Q: The target is the mitomycin resistance protein, a bacterial protein of which this sequence may be one domain. The binder is a nanobody. How does the starting design sit?
Target: MATETRQLGDLISVGPAMLRDFEMLGIRSVVQLAEQDPRRMFERLGRKRGQRQDPCVLDTFCAAVAQARNPRLPPEQCQWWYWSRKRKSAK
Starting nanobody: QVQLVESGGGLVQAGDSLRLACAASGITIRNYGIGWFRQAPGKEREYIARISAGSDSTYYADSVKGRYTISRDNAKNTAYLQMNSLKPEDTANYYCAARLGPWDSGSEHTVDYWGQGTQVTVSS

Modelled complex:
Amino acid sequence: MATETRQLGDLISVGPAMLRDFEMLGIRSVVQLAEQDPRRMFERLGRKRGQRQDPCVLDTFCAAVAQARNPRLPPEQCQWWYWSRKRKSAK
Amino acid sequence: QVQLVESGGGLVQAGDSLRLACAASGITIRNYGIGWFRQAPGKEREYIARISAGSDSTYYADSVKGRYTISRDNAKNTAYLQMNSLKPEDTANYYCAARLGPWDSGSEHTVDYWGQGTQVTVSS
Repeated sequence: MATETRQLGDLISVGPAMLRDFEMLGIRSVVQLAEQDPRRMFERLGRKRGQRQDPCVLDTFCAAVAQARNPRLPPEQCQWWYWSRKRKSAK
Repeated sequence: QVQLVESGGGLVQAGDSLRLACAASGITIRNYGIGWFRQAPGKEREYIARISAGSDSTYYADSVKGRYTISRDNAKNTAYLQMNSLKPEDTANYYCAARLGPWDSGSEHTVDYWGQGTQVTVSS
């Protein structure tokens, strides 16, 4: 089993704001992130912040979790807009 | 160290134009959504414009639509806000902001980096 060497901040589309979101959610490693459900993360963050978050936050969580689960994720799927289009097309 | 430095503010007359610049260091602006906010005295900060990472699609608040144009120059690592037909109501401190990822609503808690602000004062 390959050792996980990436930090959360190494993931594409993960900046300081998203690191703050992970901290609020108690997610401290790529291994932990890989075990998460992006929809559930989004809902929990909304509860912790006392308001529903912008749907784009869900898109960035999807991109981050997918990367955590697959270090060789195709570059297109590392991008927020891939998940935004997928969400919008599923109506 | 990431830094966004706004410039180009000043005192102008109603009807004038100004061009604000947001020079970035420590990040590659191409990968970021860049937004402009403004805050008039005693008011909440207003999200007024954004240019998306990648596609360069734009958003403008109704209060500035048709008068302001956001752009970026990736070679200079700088974003711009062209402001035309300025009104006294446009008087505010203008802030550049950067976000890695989408920026549909302009929520401030999603901002990764803020500039220090540049003052624009429009006299009648």

A: Numbering simply runs along each chain, so it is not a standard antibody scheme. The nanobody leans on its long third loop, CDR3. Binder L100 packs against target S13, and P102 against C56 and W80. Binder S105 hydrogen-bonds to target D54 through both backbone and side chain, while binder D104 brings a second negative charge near that same D54. Further along, H109 packs on R49 and bonds to Q53, the V111 backbone bonds to R20, D112 packs on G15 and P16 and bonds to the backbone of A17, and Y113 packs on P16. The target surface is thus mixed: acidic at D54, basic at R20 and R49, aromatic at W80 and W81.

Q: How far can these descriptions be trusted?

A: They are computed, not measured: a structure prediction model supplies the poses, and its interface score, not a lab assay, labels each swap. Whether any version really binds is unknown.

Q: The first step makes two CDR3 swaps on the template, R99N and G101P. What happens?

A: The pair is disfavored by the calculation, so the template stays. Beforehand, R99 only grazes target A17, C56 and T60, and G101 grazes W80. The model cannot place the new side chains reliably, so the contacts don't explain the result or say which swap matters.

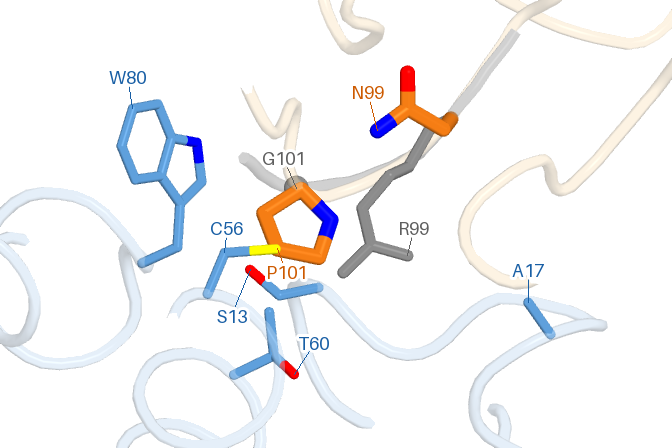
R99N and G101P near target residues S13, A17, C56, T60 and W80; the old side chains are gray, the new ones orange and the target's residues blue. The close-ups each come from a single predicted structure, whose polar contacts are dashed; the text goes by what most predictions agree on, which may be fewer bonds.

Q: Next, G101P is paired with L100V, on the same template. Does that fare differently?

A: No, it is disfavored too, and the template is unchanged. L100 packs on target S13, and valine is a smaller greasy side chain, so lost contact area may contribute. With no dependable pose for either new residue, the blame can't be divided.

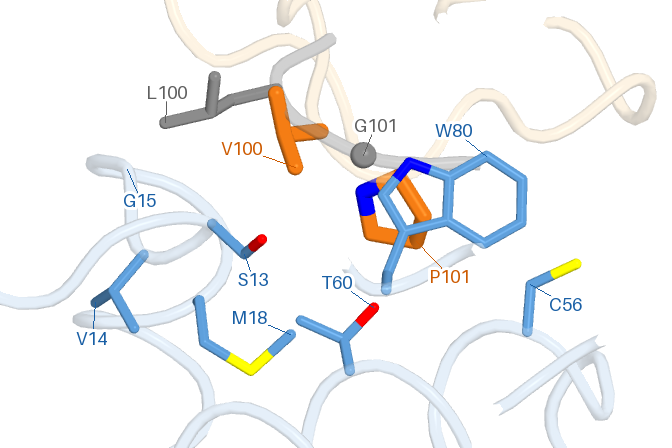
L100V and G101P near target residues S13, V14, C56 and W80.

Q: The third step is a single swap, S105D, facing target D54. What does a negative charge do there?

A: The calculation is indifferent, and the template keeps S105. Aspartate loses the side-chain hydrogen bond to D54 and sets like charges close together, yet the backbone bond and the packing on D54 remain. Those surviving contacts may offset the poorer charge match.

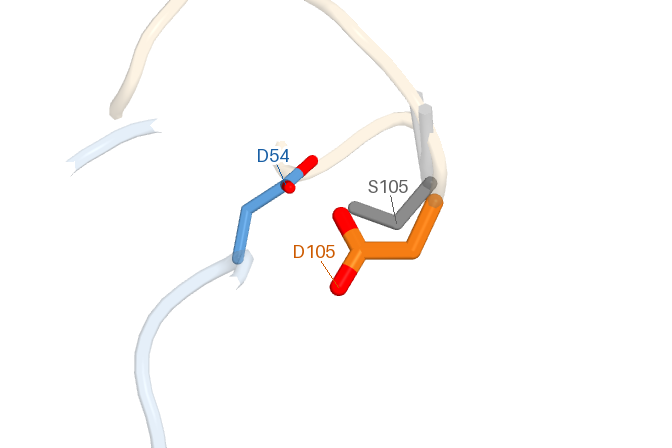
S105D beside target residue D54.

Q: Then G101A, alone. What does one small methyl group add?

A: Very little: it is neither favored nor disfavored, and G101 stays in the template. Glycine just grazes target W80, whereas alanine packs on C56. The added side chain is probably too small to shift the prediction much.

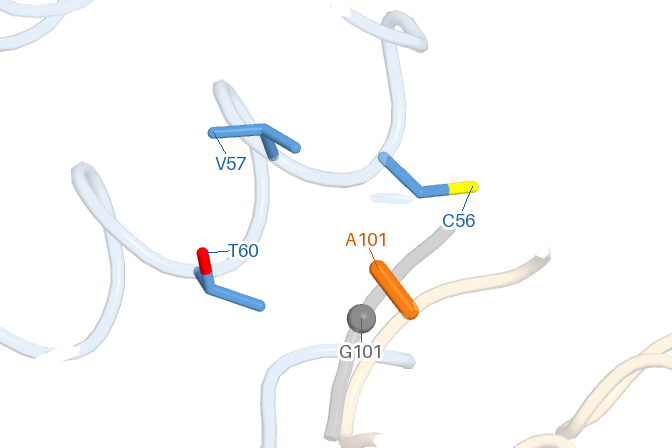
G101A near target residues C56, V57 and T60.

Q: D112F replaces an acidic residue with an aromatic one. How is it judged?

A: It is disfavored, and D112 stays. In the template, D112 packs on target G15 and P16, and its side chain hydrogen-bonds to the backbone of A17. Phenylalanine's side chain can't make that bond, a likely cost here. This swap is made alone, so the result belongs to it, though its new pose is uncertain.

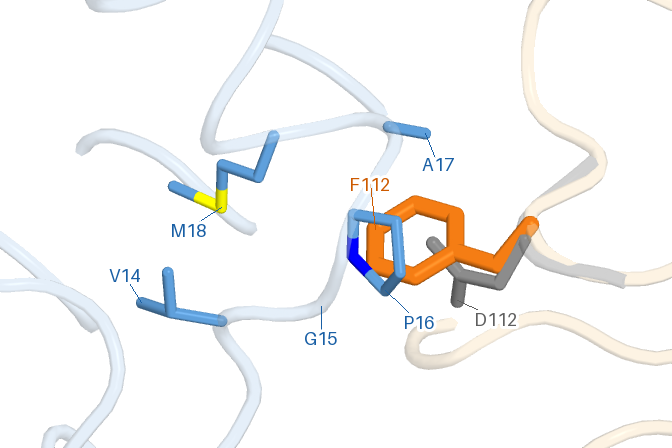
D112F near target residues G15, P16 and A17.

Q: Now L100Y and Y113I together. What comes of moving a ring from one end of the loop to the other?

A: The combination is disfavored, and the template stands. L100 packs on target S13 and Y113 on P16. Isoleucine has no aromatic ring to set against P16, and tyrosine is bulkier than leucine, so either change could hurt. Neither new residue is placed with confidence.

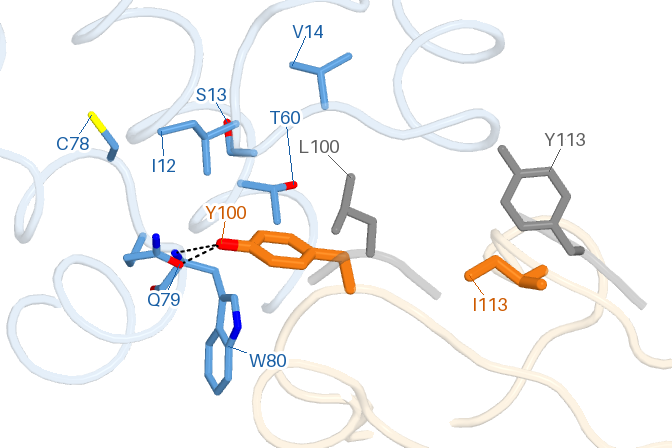
L100Y and Y113I near target residues S13, V14 and W80.

Q: G101L and Y113V come next. Does a larger greasy residue at 101 help?

A: Not in this pairing, which is disfavored; the template is kept. Leucine could in principle reach more of the surface than glycine, but valine removes the ring that packs on target P16. The new pose is unreliable, so leucine's own effect stays hidden.

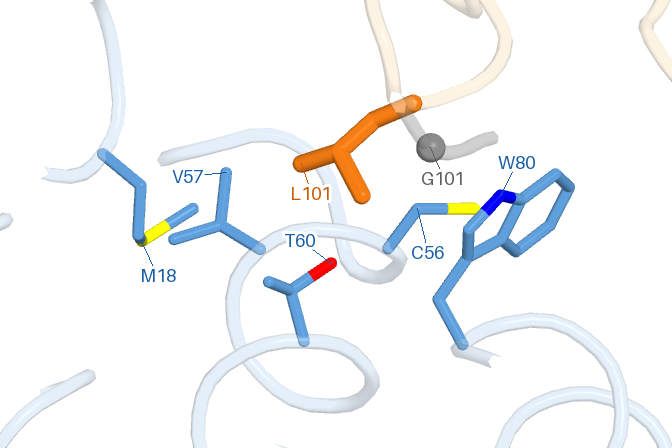
G101L near target residues M18, C56, V57, T60 and W80.

Q: The next step reaches into CDR2 with S52R and adds D104V in CDR3. What is the verdict?

A: This pair is favored, and both swaps enter the template. D104 had placed a negative charge near target D54; V104 removes it and makes no steady contact itself. Binder R99 now forms a salt bridge with D54, though S105 loses its hydrogen bonds there. R52 lands near K88, a like-charge neighbor. Relief of the repulsion at D54 is a plausible reason, but the two swaps aren't separated.

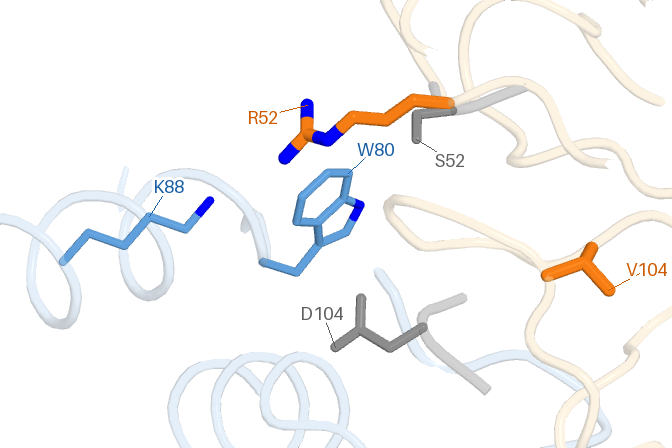
S52R and D104V, with target residues W80 and K88.

Q: R99 has just gained that salt bridge. What if R99S removes it?

A: The swap is favored nonetheless, and S99 joins the template. Serine makes no steady contact, but the surroundings shift: R52 leaves K88 and packs on target W80, A53 packs on W81, and V104 packs on D54. These new contacts may outweigh the lost salt bridge.

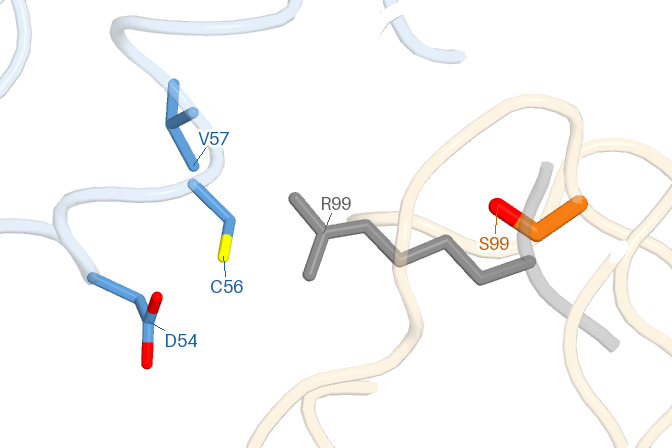
R99S near target residues D54, C56 and V57.

Q: With that template, G101Y and V104N are made together. What do they do?

A: They are favored, and both are carried forward. G101 only grazes target T60 and W80; Y101 packs on A17, M18, D21, V57 and T60 and hydrogen-bonds to D21. N104 still packs on D54 and adds a hydrogen bond to it. A large aromatic residue with a polar group, plus an uncharged polar one beside an acid, seems to suit this mixed surface, though the credit is shared.

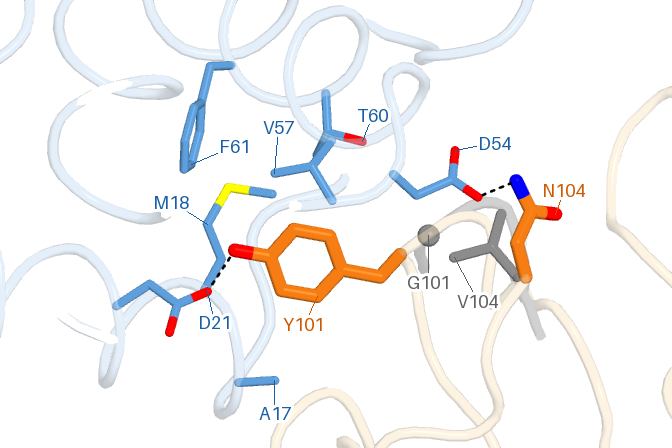
G101Y and V104N near target residues A17, M18, D21, D54, V57 and T60.

Q: I34V in CDR1 and A53G in CDR2 both trim side chains. Does it matter?

A: Hardly; the calculation rates the result level with the template, which stays as it is. Residue 34 has no steady target contact before or after. A53 packs on target W81, while G53 merely grazes W80 and W81. The alanine's contact is small, so its loss may cost little.

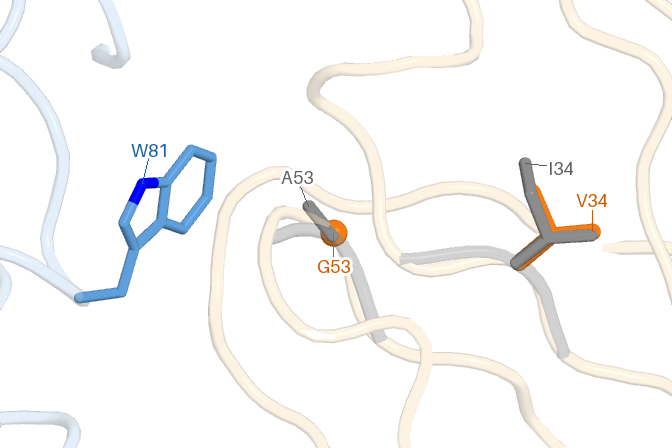
I34V and A53G, with target residue W81.

Q: H109Q and D112Y hit two polar positions at once. How do they fare?

A: They are strongly disfavored, and the template holds. In it, H109 packs on target R49, hydrogen-bonds to it, and bonds to R20 through its backbone; D112 bonds to the backbone of A17 and packs on G15 and P16. Swapping acidic D112 for a bulky, neutral tyrosine may upset that fit, but the new pose is unclear and the swaps can't be told apart.

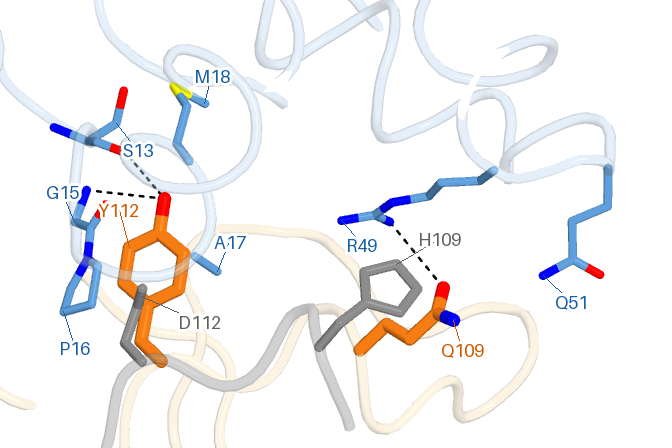
H109Q and D112Y near target residues G15, P16, A17 and R49.

Q: W103F and T110M are next. What can they change?

A: The pair is favored, and F103 and M110 enter the template. The contacts explain little: residue 103 touches nothing steadily in either form, and 110 goes from grazing target A17 to grazing A17 and V57. Methionine's larger greasy side chain may help slightly, but that is a weak inference.

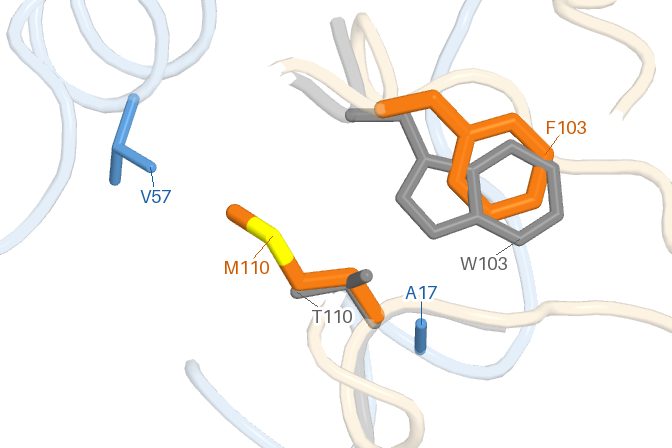
W103F and T110M, with target residues A17 and V57.

Q: L100F and N104L both bring in greasy side chains. What is the result?

A: They are strongly disfavored, so the template remains. F100 keeps L100's packing on target S13 and V14 and adds G15. L104, however, loses the hydrogen bond and packing at D54. Elsewhere R52 leaves W80 for a salt bridge with D54, N31 gains contacts with W80 and W81, and A53 and Y113 lose theirs with W81 and P16. A greasy residue beside acidic D54 is a likely weakness, though not an isolated one.

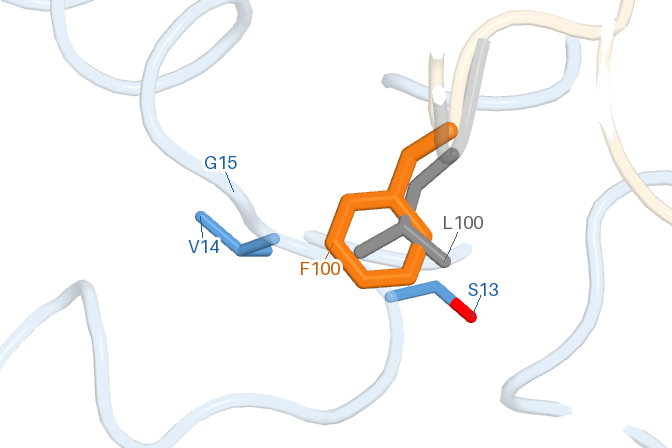
L100F near target residues S13, V14 and G15.

Q: D112K reverses a charge, and Y113F trims only a hydroxyl. Together?

A: Again strongly disfavored, with the template unchanged. Lysine replaces the acid whose side chain bonds to the backbone of target A17, and the charge reversal is the more drastic change. Phenylalanine keeps the ring that could pack on P16, but the pose is too uncertain to show whether it does.

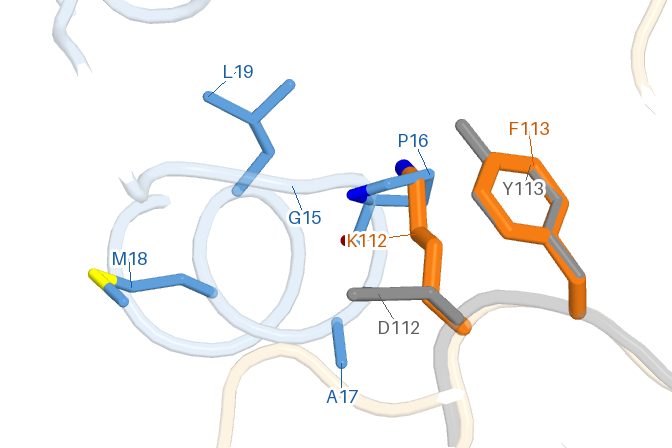
D112K and Y113F near target residues G15, P16 and A17.

Q: And A53L with P102F, both enlarging residues near the tryptophans?

A: That pair is disfavored, and the template keeps A53 and P102. L53 still packs on target W81, and F102 on C56 and W80. H109 gains a bond to Q53, while L100 loses its packing on V14. Extra bulk may disturb the neighboring fit, but the contacts don't settle it.

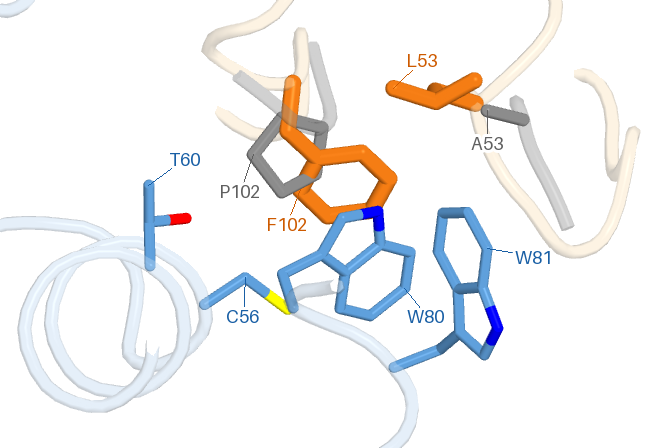
A53L and P102F near target residues C56, W80 and W81.

Q: Which design comes out best overall?

A: The template set by W103F and T110M. It also carries S52R, R99S, G101Y and N104, and is strongly favored over the start, with a confidently predicted interface.
Best design: QVQLVESGGGLVQAGDSLRLACAASGITIRNYGIGWFRQAPGKEREYIARIRAGSDSTYYADSVKGRYTISRDNAKNTAYLQMNSLKPEDTANYYCAASLYPFNSGSEHMVDYWGQGTQVTVSS

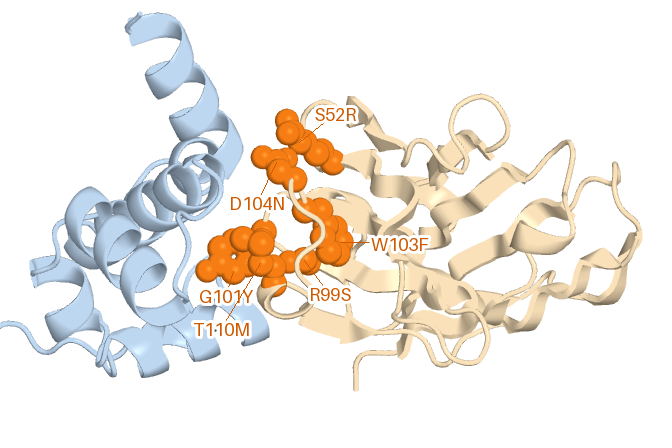
The whole complex, target pale blue and binder pale orange, with side chains that differ from the start as orange spheres.

Q: So what does this target want from a binder?

A: The predictions favor a CDR3 that matches each patch in kind. At 101, a large aromatic residue with a polar group looks best, spanning A17 to T60 and bonding to D21; alanine changes nothing, and proline and leucine fare poorly in pairs. Facing D54, position 104 favors an uncharged polar side chain such as asparagine over leucine, though every swap there came with another.

Position 112 is the clearest to preserve: aspartate bonds to the backbone of A17, and phenylalanine alone is disfavored, as are the pairs containing tyrosine or lysine. Keeping L100 on S13 and V14, P102 on C56 and W80, H109 on R49, and Y113 on P16 is also favored, with less certainty, since their replacements were only tried in pairs. In CDR2, R52 and A53 lie against W80 and W81, where a small residue at 53 seems sufficient.

What to avoid, on these predictions, is losing the acid at 112, putting a greasy residue at 104 next to D54, or assuming that a salt bridge must help: R99S gives one up and is still favored.